Nanobody design against nucleoid-associated protein J5681_02690

The starting design is a 118-residue nanobody that sits against a helical surface and neighboring loops of the bacterial nucleoid-associated protein J5681_02690.

Target sequence: MNIQGLMQQAQKMQKRMAALEAEFKNETFNTEAGGGAVKVTMTGDMKITNIEFSKDLLSDDPEMLTDLFIAAVNQSIETVRKEKENRLSKLVGNKINGFPGLF

Starting binder: EVQLVESGGGLVQPGGSLRLSCAASGYDFSSYSMGWYRQAPGKGREFVAAISRRGSTVYADSVKGRFTISRDNSKNTVYLQMNSLRAEDTAVYYCAALHRSRGGKEYWGQGTQVTVSS

A model of the two together, with the target as the first chain:
């Protein structure tokens, strides 16, 4: 094994990871909270492009609406983060040893 | 940490009533928003009713005037009083809890079956 061949393999992997990340940031993800009462659309670079919610949540006190918005947005962030991690893991062939059962 | 156990489901005739209970255990029940959701066979889970930490309530249009959500913080329990039941109310009913300070993570019970049939 020569050093130049090993460096070429590392550079190819870096380019593949960069390409995956560039494609991923343009993907959209849909998540929801409250049994679909709040729905969020988010891009792979974590930009919210749409929020829909049931008018049933409208009341004199906005507390429940706000609670469900917080839930839906944070679940969207977690969904996007986990999907990116999963795709990077598949690209490099790594197994996530710290999370048994996440294959 | 939060555990939710629903009870009170069963078979009831159209026009009848049931009272669902959801007993919560874990950290500081009074700081959670609580809700009831349902899932009919072959359908997605849908919102039924919710009650905030301070007691404000919201209802799906399909249940307004028939269902009442309430909470008793001294018993760590949320209730759903269901009156004037219809066949379309047949579903598995789930209790859920949500804590704003925990990023809005939702905790779900196992569900209780409600069947409205002649």
């Amino acid at each position: 094994m020569n050093i130049q061949g090993l460096m070429q393999q590392a550079q190819k992997m870096q380019k593949r990871m960069a390409a995956l990340e560039a494609e991923f940031k343009n993907e959209t993800f849909n998540t929801e909270a409250g049994g679909g009462a709040v729905k969020v659309t988010m891009t792979g670079d974590m930009k919210i492009t749409n929020i829909e919610f049931s008018k049933d949540l409208l009341s004199d006190d906005p507390e429940m609406l706000t609670d469900l918005f917080i839930a839906a947005v944070n679940q969207s962030i977690e969904t996007v983060r986990k999907e990116k991690e999963n795709r990077l893991s598949k690209l490099v062939g790594n197994k996530i040893n710290g999370f048994p059962g996440l294959f | 940490e939060v555990q939710l156990v629903e009870s009170g489901g069963g078979l009831v005739q159209p026009g009848g009533s049931l009272r669902l209970s959801c007993a919560a255990s874990g950290y500081d029940f009074s700081s959670y928003s609580m809700g009831w959701y349902r899932q009919a066979p072959g359908k997605g889970r849908e919102f039924v009713a919710a009650i905030s930490r301070r007691g404000s309530t919201v209802y799906a249009d399909s249940v307004k005037g028939r269902f009442t959500i309430s909470r008793d913080n001294s018993k760590n329990t949320v209730y759903l009083q269901m009156n004037s039941l219809r066949a379309e109310d047949t579903a598995v009913y789930y209790c859920a809890a949500l804590h704003r300070s925990r990023g809005g993570k939702e905790y779900w019970g196992q569900g209780t079956q409600v069947t409205v049939s002649s």

Numbering is sequential along each chain, not by an antibody scheme. Every structure and outcome here is a computed view of the interface, not a laboratory measurement.

Binder Ser33, Ser52, Arg53 and Arg100 make hydrogen bonds or salt bridges to an acidic patch formed by target Glu63 and Asp67. Beside it, binder Ala50 and Val58 cover target Met64, and binder Leu98 lies against target Leu68 and Ala71. Framework residues Tyr37 and Phe47 rest around target Gly34 and Leu57, while the backbone of Gly103 in CDR3 hydrogen-bonds to target Asn74. Each mutant is compared with its parent, the best design so far.

Y59F/R100M/G103K changes Tyr59, which grazes target Asp56, Arg100, which contacts target Asp67 and Ile70, and Gly103 at target Asn74. Predicted binding is looser than the parent's. The binder shifts, and neither Met100 nor Lys103 keeps a steady contact, suggesting that CDR3 has lost its footing.

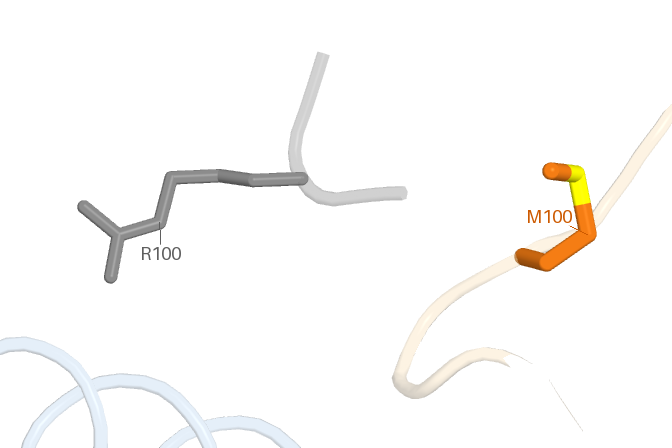
R100M with the old binder laid onto the new pose, the old side chain gray and the new orange; target residues, otherwise blue, are too distant to draw. Throughout, dashed lines are the polar contacts of just the one model drawn; only those that persist from model to model count as bonds in the text.

R53K/R102P/G103S alters Arg53, salt-bridged to target Glu63 and Asp67, along with Gly103 and Arg102, which has no steady partner. This binder is predicted to stick far worse than the parent. No reliable placement emerges, so contacts cannot identify the cause.

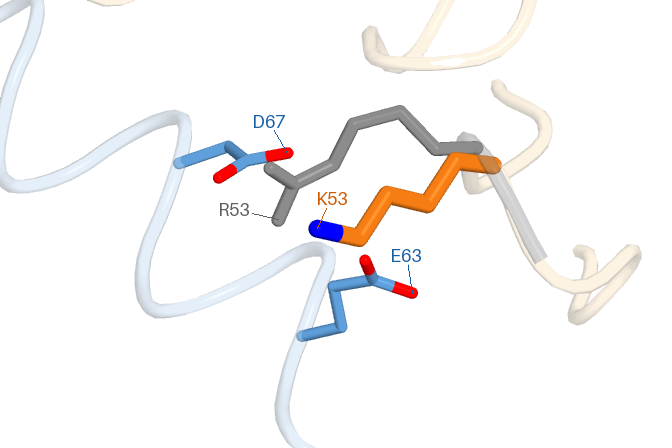
R53K beside target Glu63 and Asp67.

R53K/E106W pairs the same lysine with a change at Glu106, which touches target Ala33 and hydrogen-bonds to the Gly34 backbone. The pair is predicted to disfavor binding. The pose is uncertain; lysine may not reproduce arginine's bonding geometry, or tryptophan may fit the target loop poorly.

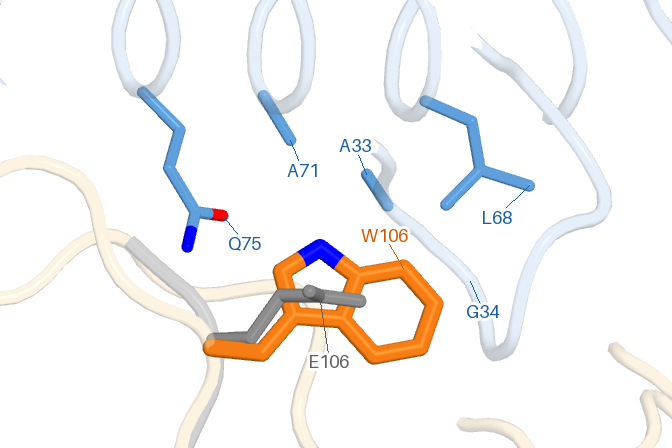
E106W laid onto the parent's pose, near target Ala33, Gly34, Leu68 and Ala71.

R53K/R100F replaces both binder arginines that pair with target Asp67. The mutant is expected to bind far more loosely than the parent. It has no dependable pose, possibly because its hold on the acidic patch is weakened.

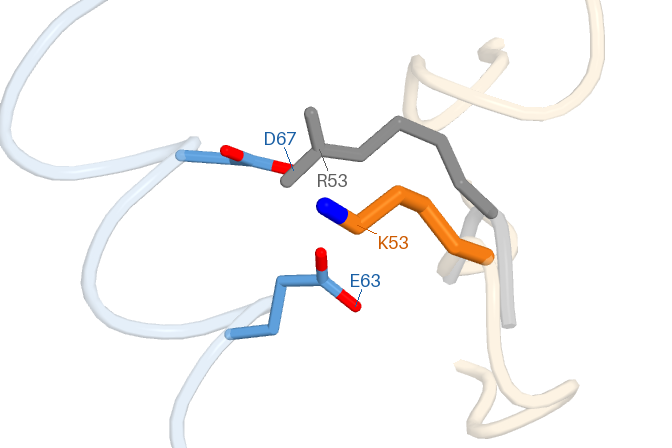
R53K with target Glu63 and Asp67.

R100M alone removes the charge facing target Asp67 but keeps a long side chain near target Ile70. The binder bearing it is predicted to stick worse. Its placement is unresolved, and the salt bridge seems useful in this background.

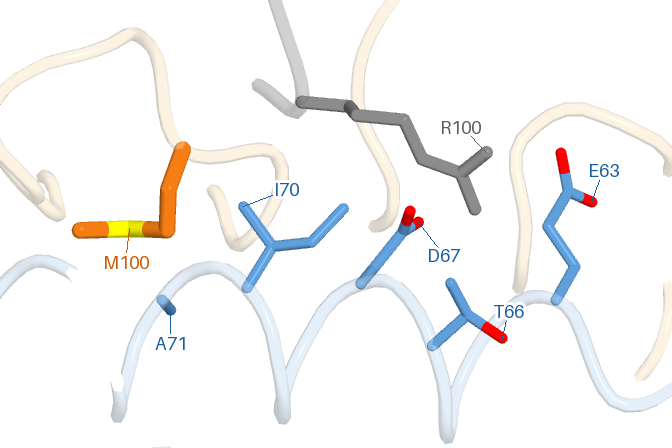
R100M laid onto the parent's pose, near target Asp67 and Ile70.

G103K alone adds a side chain where the binder's backbone meets target Asn74. It is predicted to disfavor binding strongly. No trustworthy pose results, and CDR3 may need glycine's small size or backbone freedom here.

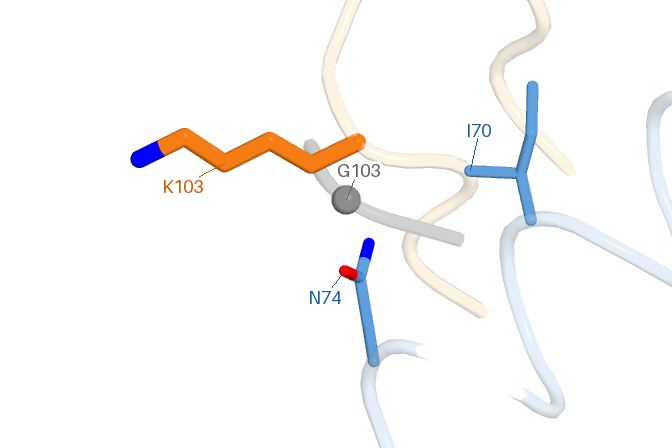
G103K beside target Ile70 and Asn74.

Y59F/L98V/R100M combines the mutations near target Asp56 and Asp67 with a shortening of Leu98, which rests against target Asp67, Leu68 and Ala71. Predicted binding is tighter, and all three mutations carry forward. Met100 lies against target Asp67 and Ile70, Val98 and Phe59 make only glancing contacts, and binder Arg53 gains a backbone hydrogen bond to target Glu63. Since R100M alone loses ground, one or both companions presumably compensate, perhaps by letting the loops settle differently.

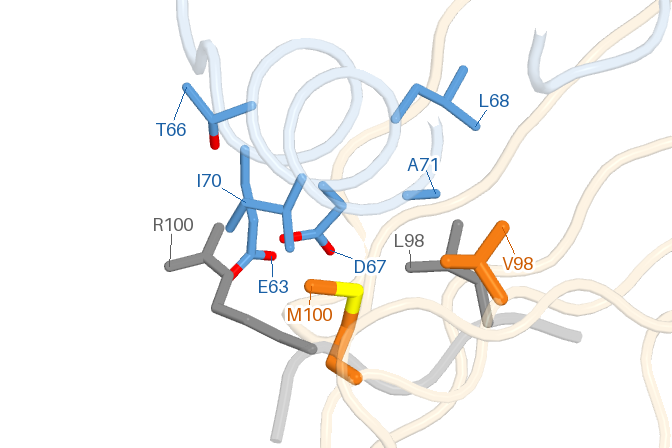
R100M and L98V near target Asp67, Leu68, Ile70 and Ala71.

G103K now enters the new parent, whose glycine still bonds to target Asn74. This binder is predicted to stick far worse. The pose moves, Lys103 has no lasting contact and binder Ser52 leaves target Glu63, so the disturbance appears to spread beyond CDR3.

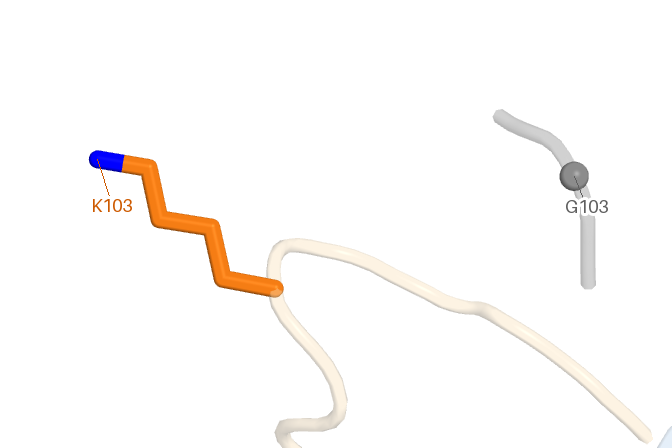
G103K with the old binder laid onto the new pose and no target residue near enough to draw.

S33L/F59Y/G104N changes Ser33, which touches target Met64 and hydrogen-bonds to Asp67, plus Phe59 and Gly104, which skim target Asp56 and Ala71 respectively. The set is predicted to disfavor binding strongly. In a shifted pose, Asn104 bonds to target Asn74, but Leu33 retains only target Met64. Losing the serine's hydrogen bond is a plausible cause, though it is not isolated.

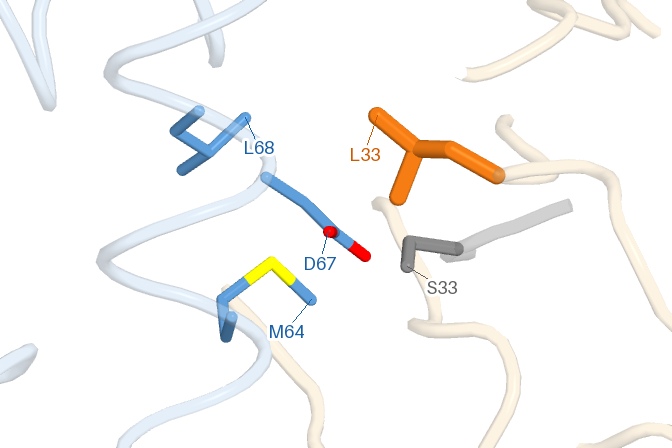
S33L among target Met64, Asp67 and Leu68.

S52G/R53L removes a hydroxyl bonded to target Glu63 and a charge paired with target Glu63 and Asp67. Computed binding is far looser than the parent's. No convincing pose is found, consistent with these carboxylates needing polar partners.

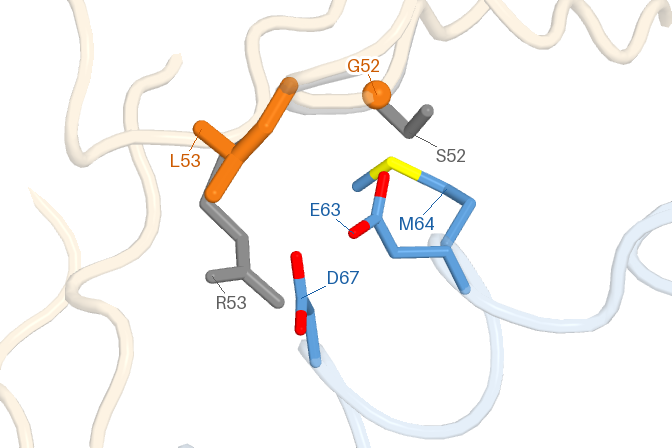
S52G and R53L laid onto the parent's pose, near target Glu63, Met64 and Asp67.

S52K/V58Y/E106Q alters Ser52 at target Glu63, Val58 at target Leu57 and Met64, and Glu106 at target Ala33 and Gly34. The mutant is expected to stick far worse. Its placement is unreliable; the larger side chains may crowd CDR2, however well lysine's charge suits the patch.

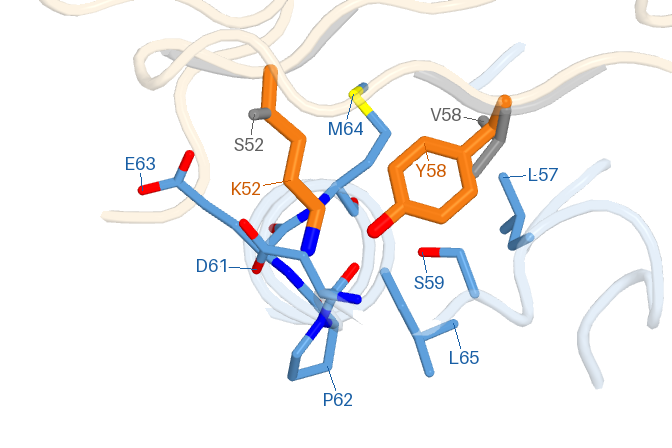
S52K and V58Y laid onto the parent's pose, near target Leu57, Glu63 and Met64.

V98Y/H99D changes Val98, in light contact with target Asp67, Leu68 and Ala71, and His99, which has no steady partner. The pair is predicted to favor binding, and both mutations are kept. Tyr98 presses against target Leu68 and binder Trp108 reaches target Gly34, although binder Arg53 and Arg54 give up some contacts. Asp99 stays unengaged, so better filling by the aromatic ring is a reasonable guess, but the two effects are not separated.

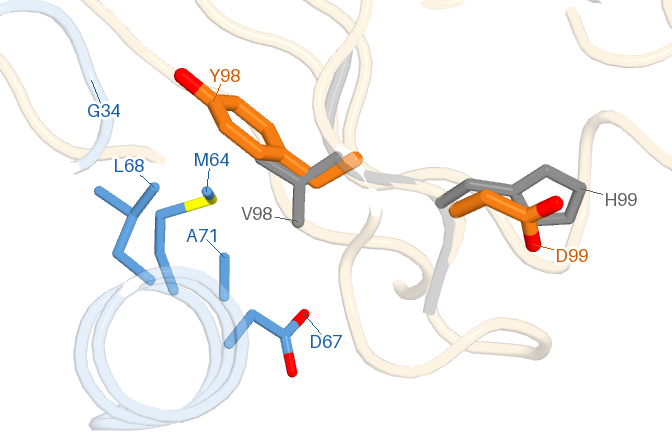
V98Y and H99D near target Gly34, Met64, Leu68 and Ala71.

G103K replaces the glycine at target Asn74 in this Tyr98 parent. Predicted binding is far looser. Yet Lys103 keeps the backbone hydrogen bond and adds packing against that asparagine, so the contacts do not explain the result.

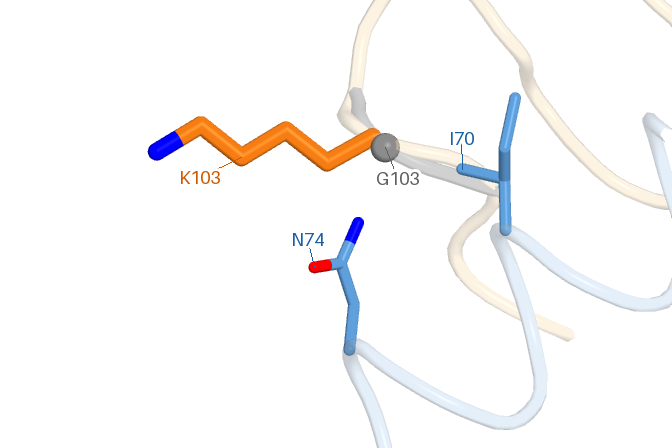
G103K with target Ile70 and Asn74.

R53K/M100F/G103S changes Arg53 at the acidic patch, Met100 on target Asp67 and Ile70, and Gly103 at target Asn74. The binder bearing these is predicted to stick far worse. Its pose is uncertain, as with the earlier Lys53 mutants, but any of the three could be responsible.

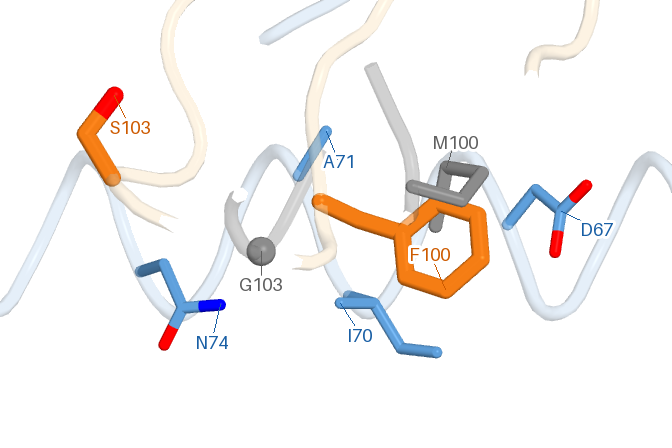
M100F and G103S laid onto the parent's pose, near target Asp67, Ile70 and Asn74.

S33L/G103V puts hydrophobic side chains at positions that hydrogen-bond to target Asp67 and Asn74. It is computed to disfavor binding strongly. The binder shifts, leaving Leu33 on target Met64 and Val103 just brushing target Asn74. The loss of these hydrogen bonds probably contributes.

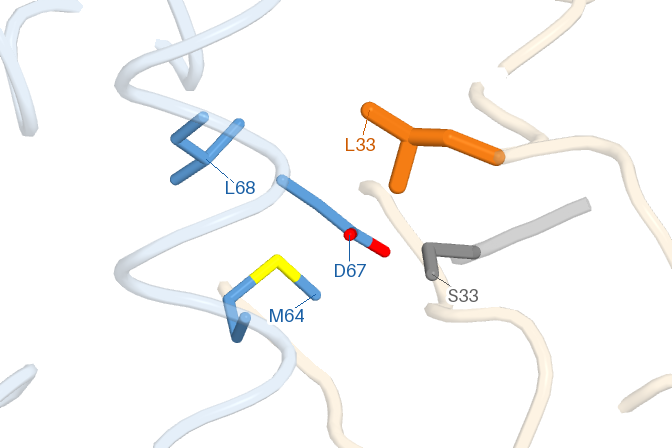
S33L beside target Met64, Asp67 and Leu68.

I51K changes a CDR2 residue that only grazes target Met64. Predicted binding is tighter, and this mutant becomes the parent. Lys51 makes the same faint contact, while binder Val58, Ala60 and Tyr98 gain packing against target Ser59, Asp56 and Met64 respectively. The benefit seems indirect, perhaps from a small loop adjustment or added positive charge near an acidic surface.

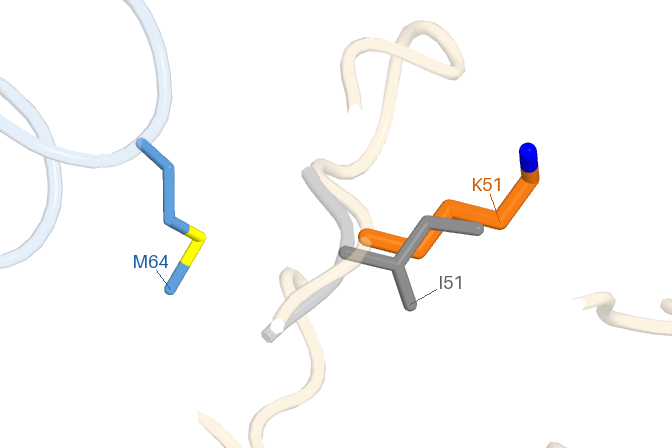
I51K beside target Met64.

K51I/Y98I/M100R reverts Lys51 near target Met64 and Met100 on target Asp67 and Ile70. It also replaces Tyr98, which now bonds to the target Gly34 backbone and covers Met64, Leu68 and Ala71. This binder is predicted to stick far worse. Arg100 regains its salt bridge, but Ile98 reaches only target Asp67 and Leu68. Losing tyrosine's reach may add to the cost of undoing I51K.

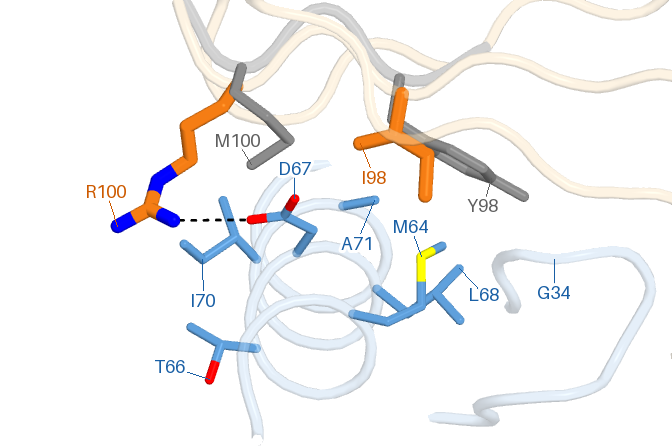
Y98I and M100R near target Gly34, Met64, Asp67, Leu68 and Ile70.

G104F/E106Q changes Gly104, which skims target Ile70 and Ala71, and Glu106, bonded to the target Gly34 backbone. The pair is predicted to disfavor binding strongly. No reliable pose remains; the ring may lack room, or neutral glutamine may be a weaker hydrogen-bond acceptor.

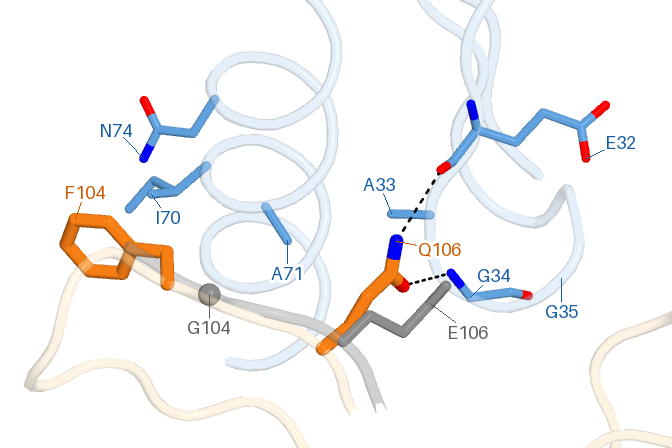
G104F and E106Q laid onto the parent's pose, near target Gly34, Ile70 and Ala71.

S56I/V58P alters Ser56, against target Asp61, and Val58, against target Leu57, Ser59 and Met64. Modelled binding is looser than the parent's. Ile56 keeps its contact, but Pro58 retains only target Met64, so reduced packing is a likely contributor.

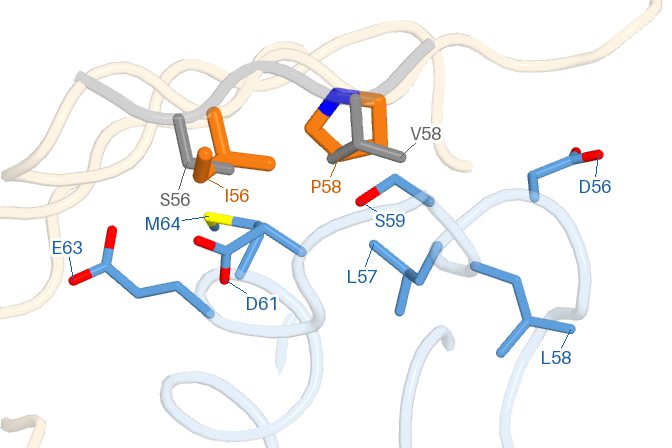
S56I and V58P near target Leu57, Ser59, Asp61 and Met64.

The best design overall carries I51K/Y59F/L98Y/H99D/R100M. It is predicted to bind far better than the start, and its interface is modelled with confidence.

Final binder: EVQLVESGGGLVQPGGSLRLSCAASGYDFSSYSMGWYRQAPGKGREFVAAKSRRGSTVFADSVKGRFTISRDNSKNTVYLQMNSLRAEDTAVYYCAAYDMSRGGKEYWGQGTQVTVSS

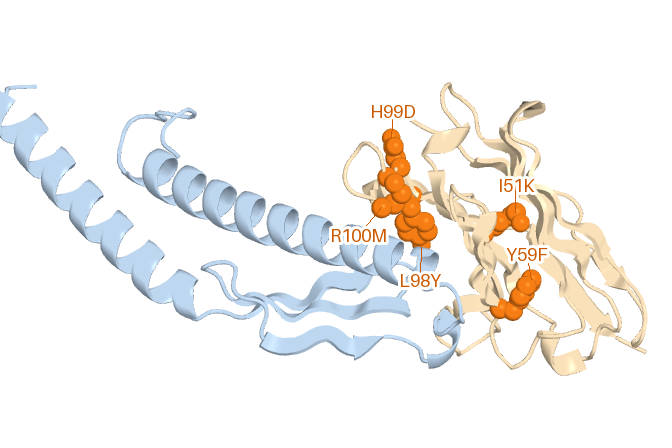
The final complex, with the target pale blue, the binder pale orange and side chains that differ from the start as orange spheres.

The predictions favor a binder that gives target Glu63 and Asp67 polar partners: small hydroxyl side chains at 33 and 52, and arginine at 53. Every mutant that replaces one of these fares worse, although each also carries other mutations. For the target's nonpolar surface, they favor binder Phe47, Ala50 and Val58 around target Leu57 and Met64, with a tyrosine at 98 spanning target Met64, Leu68 and Ala71. Binder Tyr37, Tyr98, Glu106 and Trp108 hold the target's Gly34 loop. Lysine at 51 helps despite scant contact, while methionine at 100 suits target Ile70 only alongside other mutations.

The clearest predicted preference is to keep binder Gly103 at target Asn74: lysine is costly in every background tried, and mutants containing serine or valine there also lose. On less direct evidence, the predictions also argue against bulky residues at binder positions 33, 52 and 104, phenylalanine at 100, and replacing Val58 or Glu106.